Client: An aspartate on this ABC transporter sits among serine, tyrosine and lysine side chains from my minibinder, and I want to understand the interface around it.

The target sequence is: MGKRNERARMLSGGMKRRLMIARALMHEPKLLILDEPTAGVDIELRRSMWGFLKDLNDKGTTIILTTHYLEEAEMLCRNIGIIQNGELVENTSMKDLLSKLKSETFILDLAAKSALPKLEGYQYRLVDTSTLEVEVLREQGINSVFSQLSAQGIQVLSMRNKANRLEELFVSLVQDKQGDKA

The starting binder is: EEEEEEDVEFISYAPKSPRAKAIIFMILNPGPEELDEEERKLVEKAIEKLVEKYKKEAEEAEEEQ

Predicted starting complex, target first:
């Protein structure tokens, strides 16, 4: 009776995907586009596919692949983009993307008009003469920003987070949003 | 030679019924960060094709409601 047949059918699903890719590679393409190659597969098959794709890439094939999972992007790629509602909303290096996702941007309202202050260890800019935008990495913390501003005689009246567009997109993707409800 | 066969292969495993409003795409170069000019053009066309695909699917999902 078919116990082995059921396991073989699950494995053949993953093997079938790899065989389709292998057939496409017989044409020796310069570019391989894989649309959601890990959709609907379990965690072990997904990791096996990552290894397979990495090997193909190491051998000289440029690959574009799509996914809903940020973890796959972090594991596999050097350049990343986001398409939202049919629009290209991001296209950047993975290095730059990860720096944005591991940081928060704060808007600081200053008590008086100020020239650009000096903040060691932070990326920052004046939005206007009384509004400072500071990018803070998750591990940095914000206490030093206030300490340095205070040492320069700059008083902060209030602080708020600037919305992080990339994090909003990833939250939307992770929650698998119902399209007809906000 | 006379056949301008594209050096691009496209395989989709996406579900028939679109459900995603946003998708991440990734570019895996064989080397560090640089694509040569020919590869860059192919990648740009491929991104446009993906954008068009997901735009069409988003419009179809709205129309069915």
């Amino acid at each position: 009776m078919g116990k082995r047949n059921e396991r073989a059918r699950m494995l053949s699903g993953g093997m079938k995907r790899r065989l389709m890719i292998a057939r496409a590679l017989m044409h020796e393409p310069k570019l391989l586009i894989l649309d959601e190659p890990t959709a609907g597969v379990d965690i072990e098959l997904r990791r096996s596919m990552w290894g397979f794709l990495k090997d193909l890439n190491d051998k000289g094939t440029t690959i574009i692949l799509t996914t809903h999972y940020l973890e796959e992007a972090e594991m596999l790629c050097r350049n990343i983009g986001i398409i939202q509602n049919g629009e290209l909303v991001e296209n950047t290096s993975m290095k730059d993307l990860l720096s944005k996702l591991k940081s928060e941007t704060f808007i600081l309202d200053l008590a008086a008009k100020s020239a650009l202050p000096k903040l060691e260890g932070y990326q920052y800019r004046l939005v206007d003469t009384s509004t400072l935008e500071v990018e803070v990495l998750r591990e940095q913390g914000i206490n030093s920003v206030f300490s340095q501003l205070s040492a320069q005689g700059i008083q902060v009246l209030s602080m708020r987070n600037k919305a992080n567009r990339l994090e909003e997109l990833f939250v939307s993707l992770v929650q698998d949003k119902q399209g007809d409800k906000a | 030679e006379e056949e301008e066969e594209e050096d691009v292969e496209f395989i989709s495993y996406a579900p028939k019924s679109p459900r995603a409003k946003a998708i991440i795409f990734m570019i895996l170069n064989p080397g560090p960060e640089e694509l040569d000019e020919e590869e860059r053009k192919l990648v740009e066309k491929a991104i446009e094709k993906l954008v068009e695909k997901y735009k069409k699917e988003a419009e179809e999902a709205e129309e069915e409601q």

Consultant: That is target Asp35. The binder's first strand pairs with the target strand ending there, its second runs between target strands carrying Leu65 and Gly81, and its helix covers target Ile33 and Thr66. All structures and outcomes here come from computation, not measurement. Each trial modifies the best design so far, the incumbent, and is judged against it.

Client: Binder Asp7 touches target Lys30, and binder Tyr13 hydrogen-bonds to the backbone of target Arg17. What does D7Q+Y13F do to the strength of the complex?

Consultant: Nothing notable is predicted, so the incumbent stays. Gln7 keeps its backbone bonds but stops packing against target Lys30. Phe13 gives up the hydroxyl's bond and meets target Met20, suggesting that the ring matters more than its hydroxyl.

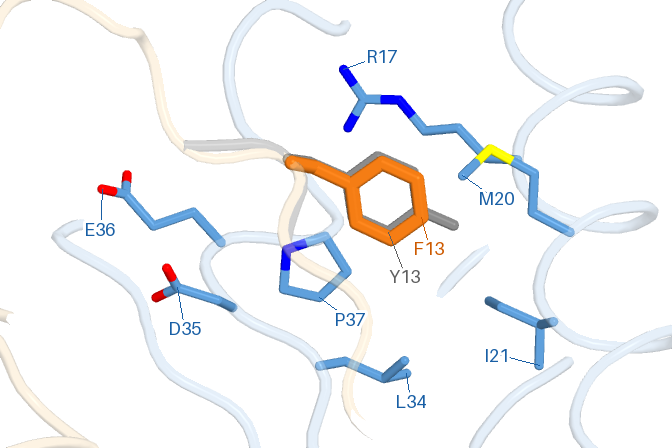
Y13F beside target Arg17, Met20 and Pro37, with the old side chain gray, the new one orange and target residues blue. The close-ups each come from a single predicted structure, whose polar contacts are dashed; the discussion ignores those that don't recur across predictions.

Client: Binder Asp7 also bonds through its backbone to target Lys30 and Leu31. Is D7Q alone predicted to give the better binder?

Consultant: No, a comparable one, and it is not kept. Gln7 retains those bonds and here the packing too. Backbone pairing probably cares little which polar side chain is attached.

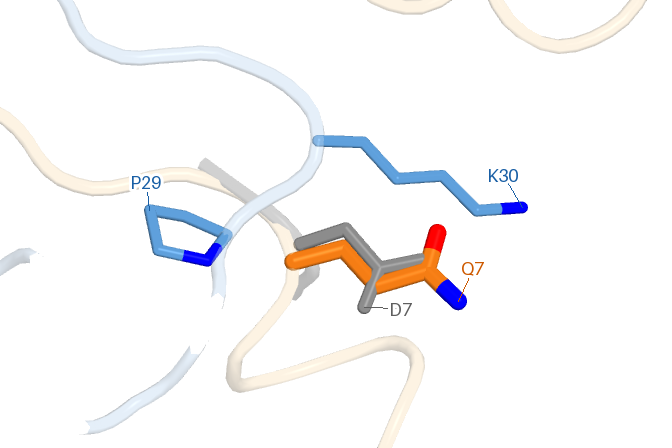
D7Q beside target Pro29 and Lys30.

Client: Binder Ala22 touches target Gln84 and Leu173, while binder Ile23 nestles among target residues including Thr66, His68 and Ile83. Is binding lost with A22E+I23A?

Consultant: No, it is predicted to be preserved, though the incumbent stays. Glu22 leaves target Leu173, and Ala23 retains only the backbone bond to target Ile83. The contacts don't explain why shedding so much packing costs so little.

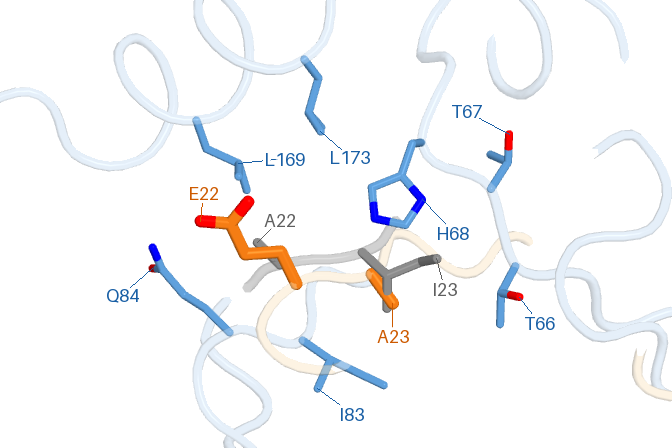
A22E+I23A among target His68, Ile83, Gln84 and Leu173.

Client: Binder Met26, in the second strand, lies against target Leu65, Thr67, Glu72, Ala73 and Cys77. Does M26I do anything to binding at all?

Consultant: Not really; it is computed to be neutral and is left behind. The shorter isoleucine misses Thr67 and Glu72 but reaches the others, which apparently supply enough hydrophobic contact.

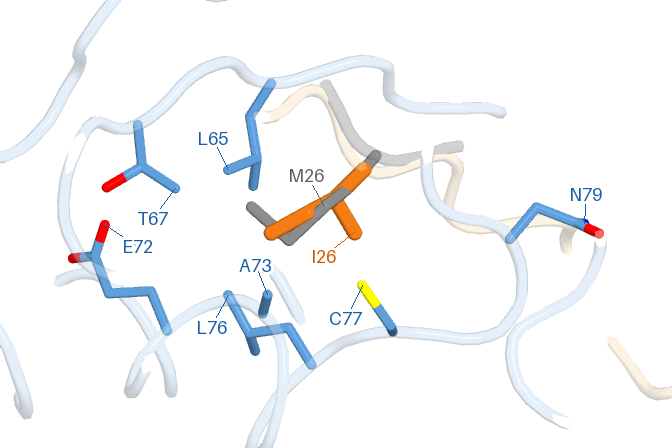
M26I among target Leu65, Ala73 and Cys77.

Client: Binder Tyr13 rests on target Arg17, Glu36 and Pro37, and binder Pro30, in a loop, on target Gly60 and Thr62. How does Y13F+P30K affect the strength of the complex?

Consultant: Predicted strength hardly changes, so the incumbent holds. Phe13 again reaches target Met20, while binder Lys30 only grazes target Arg78. Binder Glu34 gains a salt bridge to that arginine, but binder Ile27 loses its backbone bond to target Asn79. Such gains and losses may cancel.

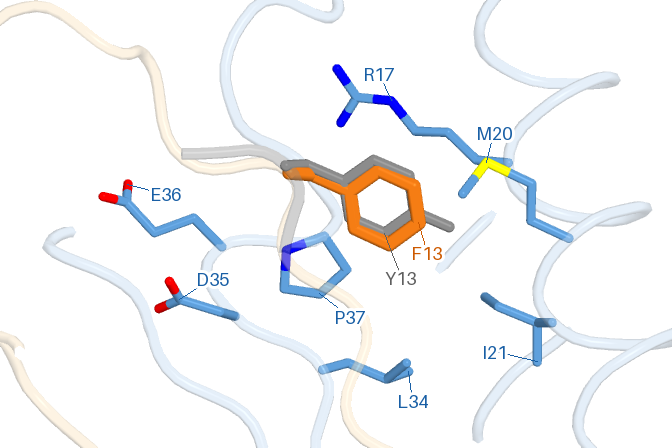
Y13F near target Arg17, Met20 and Glu36.

Client: Binder Phe10, in the first strand, covers target Ile33 and Asp35, and Lys55 in the binder helix touches target Gly86. Is F10Y+K55R expected to bind better?

Consultant: No, it is predicted comparable, and neither replacement stays. Both keep the old contacts, and Tyr10 adds a hydrogen bond to target Asp35, which may gain little from yet another polar partner.

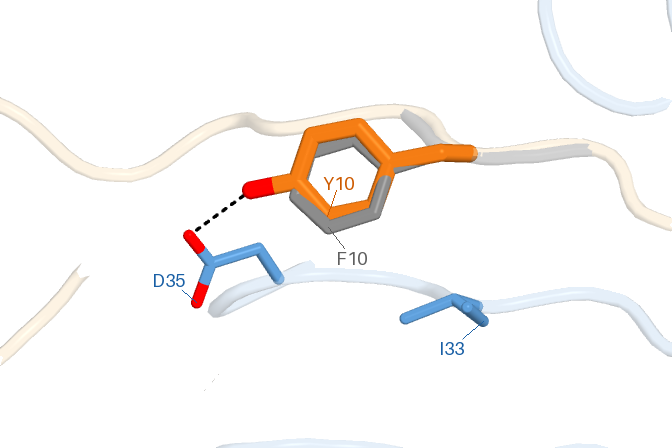
F10Y beside target Ile33 and Asp35.

Client: Ala46 in the binder helix sits against target Ile33. Is binding lost with A46L?

Consultant: Yes, predicted binding declines sharply, and the replacement is dropped. No reliable bound arrangement emerges, so there are no new contacts to read. Leucine is probably too bulky for the space between helix and sheet.

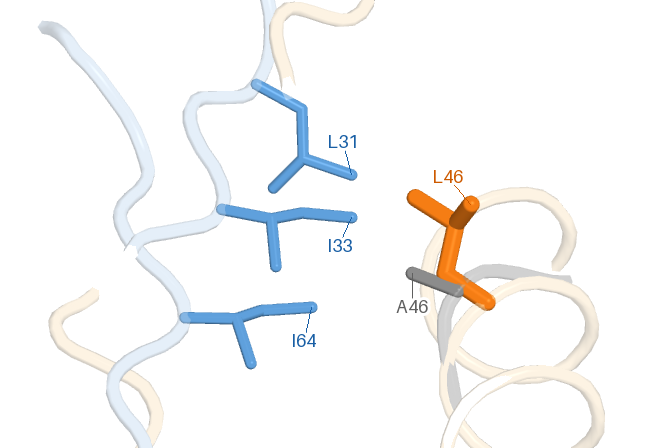
A46L near target Leu31, Ile33 and Ile64.

Client: Binder Ile27, in the second strand, touches target Asn79 and pairs with its backbone. Does I27G do anything to binding?

Consultant: Yes, it strengthens predicted binding, and this variant becomes the incumbent. Gly27 takes over binder Met26's backbone bond to target Leu65, and binder Ile24 now pairs with target Ile83, as Ile23 does in the starting design. Binder Ile23 reaches target Leu169, while the preceding loop loses some contacts. The strand thus appears to slip by one residue. Glycine usually suits strands poorly, but its flexibility and lack of a side chain may permit a better-fitting alignment.

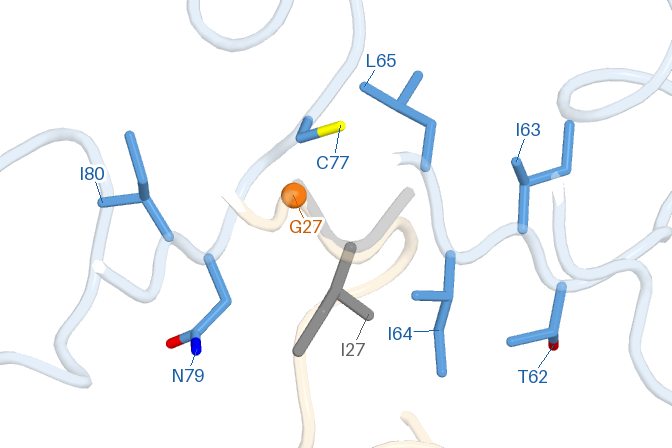
I27G among target Ile64, Leu65 and Asn79.

Client: In this incumbent, binder Glu9 touches target Ala24 and Pro29, and binder Tyr54 hydrogen-bonds from the helix to target Asp35 and Thr66. What does E9D+Y54Q do to the complex?

Consultant: It is predicted to weaken it greatly, and is discarded. Asp9 keeps the old contacts. Gln54 loses both tyrosine bonds, bonding instead to the backbone of target Gly86, and the second strand's contacts shift. Losing the tyrosine is the likelier cause, but neither replacement is tested alone.

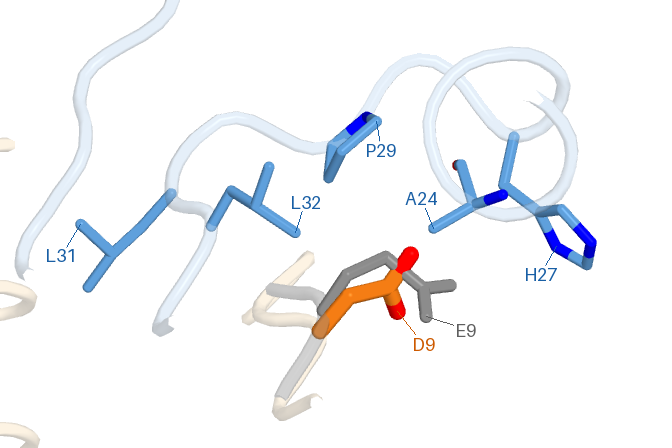
E9D beside target Ala24, His27 and Pro29.

Client: Binder Phe10 covers target Ile33 and Asp35, and binder Ile24 now touches target Thr66 and His68. Is F10P+I24T predicted to be the better binder?

Consultant: No, it is predicted far worse, so the incumbent stays. Pro10 makes no lasting contact, Thr24 leaves target His68, and binder Asp7 loses its backbone pairing. Proline lacks an amide hydrogen and plausibly distorts the first strand, although the threonine may contribute.

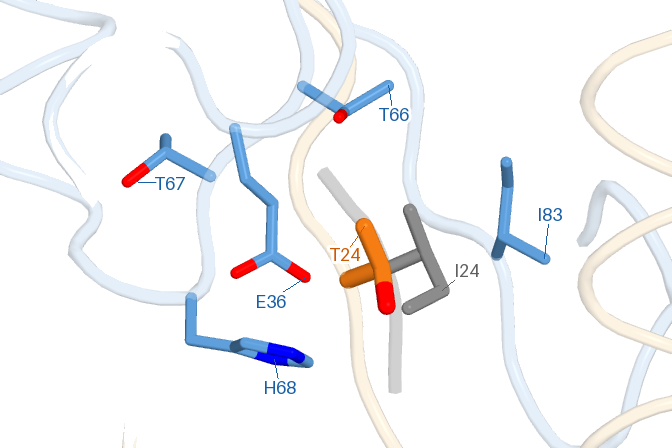
I24T among target Thr66, His68 and Ile83.

Client: Binder Ala14, in the loop after the first strand, touches target Glu36 and shares a backbone bond with target Asp35. Is binding lost with A14Y?

Consultant: Yes, modelled binding declines, and alanine stays. Tyr14 reaches target Ala39, but the backbone bond disappears, as does binder Phe25's contact with target Leu173. Accommodating the ring may displace the loop.

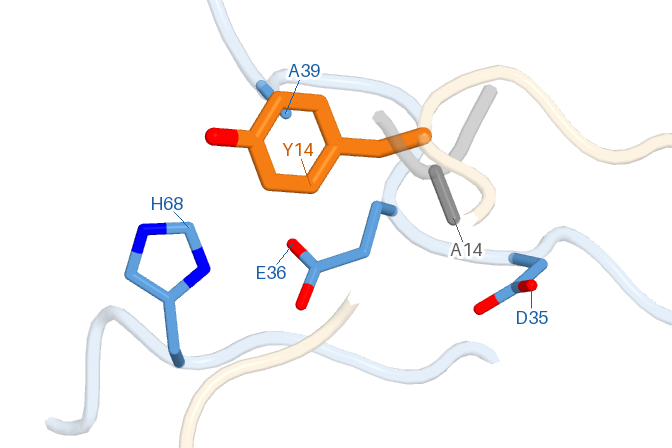
A14Y near target Asp35, Glu36 and Ala39.

Client: Binder Pro18, further along that loop, has no persistent target contact. Does P18E affect binding at all?

Consultant: Yes, it weakens predicted binding and is not kept. Glu18's backbone bonds to target His68, and binder Arg19 forms a salt bridge with target Asp35. However, that aspartate loses its links to binder Ala14 and Lys53. Proline may help indirectly by holding the loop's shape.

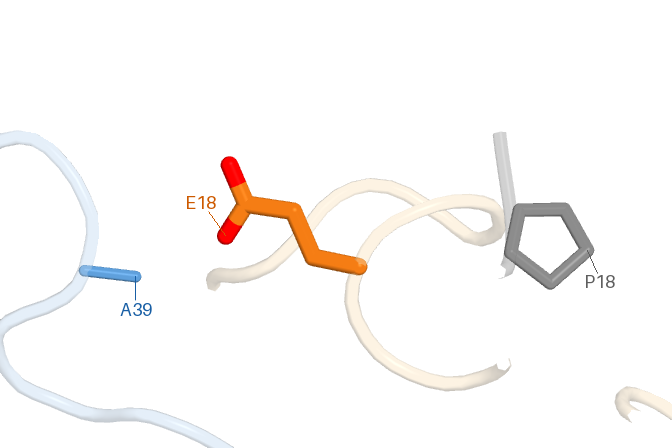
P18E near target Ala39, with the old binder overlaid on the new pose.

Client: Leu50 in the binder helix lies against target Ile33 and Thr66. What does L50Y do to the strength of the complex?

Consultant: It is predicted to weaken it, so leucine remains. Tyr50 leaves Ile33 and hydrogen-bonds to target Asp35, while binder Tyr54 loses its bonds to target Asp35 and Thr66. The new tyrosine seems to compete with its neighbour.

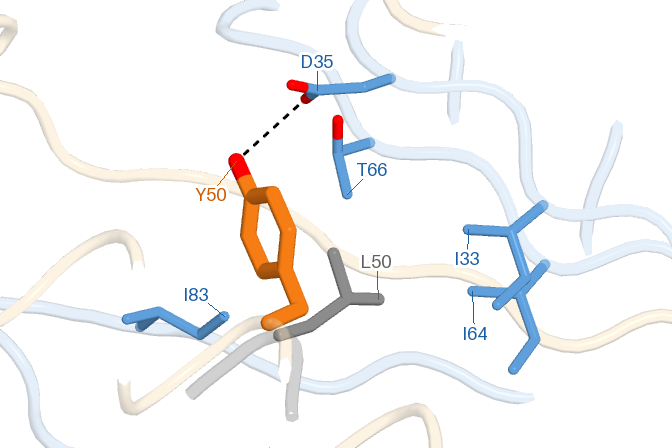
L50Y among target Ile33, Asp35, Thr66 and Ile83.

Client: In the incumbent, binder Tyr13 bonds to target Arg17's backbone and already touches target Met20, while binder Pro30 touches target Thr62. Is Y13F+P30K predicted to be the better binder here?

Consultant: Yes, it is predicted better and becomes the incumbent. Phe13 keeps the ring's packing without the hydroxyl's bond. Binder Lys30 hydrogen-bonds to target Thr62 and the backbone of target Gly60, and binder Asn29 trades some earlier bonds for ones to the backbones of target Thr61 and Ile63. This pair is neutral in the starting design, so the shifted strand may position the loop to use the lysine. Neither replacement can take sole credit.

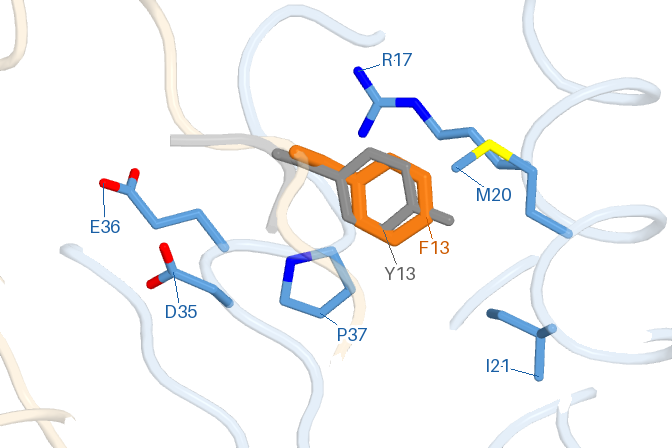
Y13F against target Arg17, Met20 and Pro37.

Client: Binder Asn29 now hydrogen-bonds to target Asn57 as well as those backbones. Is binding lost with N29M?

Consultant: No, it is expected to be preserved, and the incumbent stands. Met29 keeps the backbone pairing with target Ile63 and swaps the side-chain bonds for packing against target Leu53, Leu65 and Leu76. Hydrophobic contact apparently compensates.

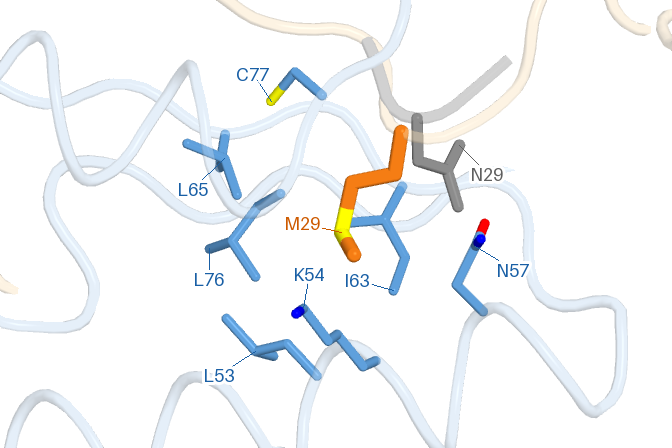
N29M among target Leu53, Asn57, Ile63 and Leu76.

Client: Which design comes out best overall?

Consultant: The one carrying Y13F+I27G+P30K, predicted to bind far better than the start.

Its sequence is: EEEEEEDVEFISFAPKSPRAKAIIFMGLNKGPEELDEEERKLVEKAIEKLVEKYKKEAEEAEEEQ

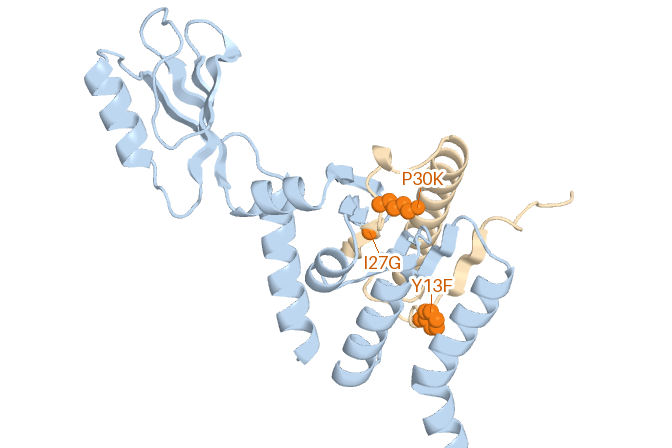
The final complex, with the target pale blue, the binder pale orange and side chains differing from the start as orange spheres.

Client: What does this target want from a binder?

Consultant: The predictions favor two strands paired with the target's own and covered by a helix. In and just after the binder's first strand, they favor hydrophobic Val8 and Ile11 and aromatic rings at 10 and 13. In the second, they favor glycine at 27, with hydrophobic residues from 23 to 26 supplying the packing. With that glycine present, Phe13 and Lys30 are favored together, and position 29 accepts asparagine or methionine.

On the binder helix, the favored pattern is small Ala46, aliphatic Leu50, and Lys53 and Tyr54 reaching target Asp35. The predictions argue against bulk at binder positions 14 and 46, glutamate in place of Pro18 and, less certainly, proline at 10 or glutamine at 54. They also disfavor new bonds to target Asp35 that displace its existing partners.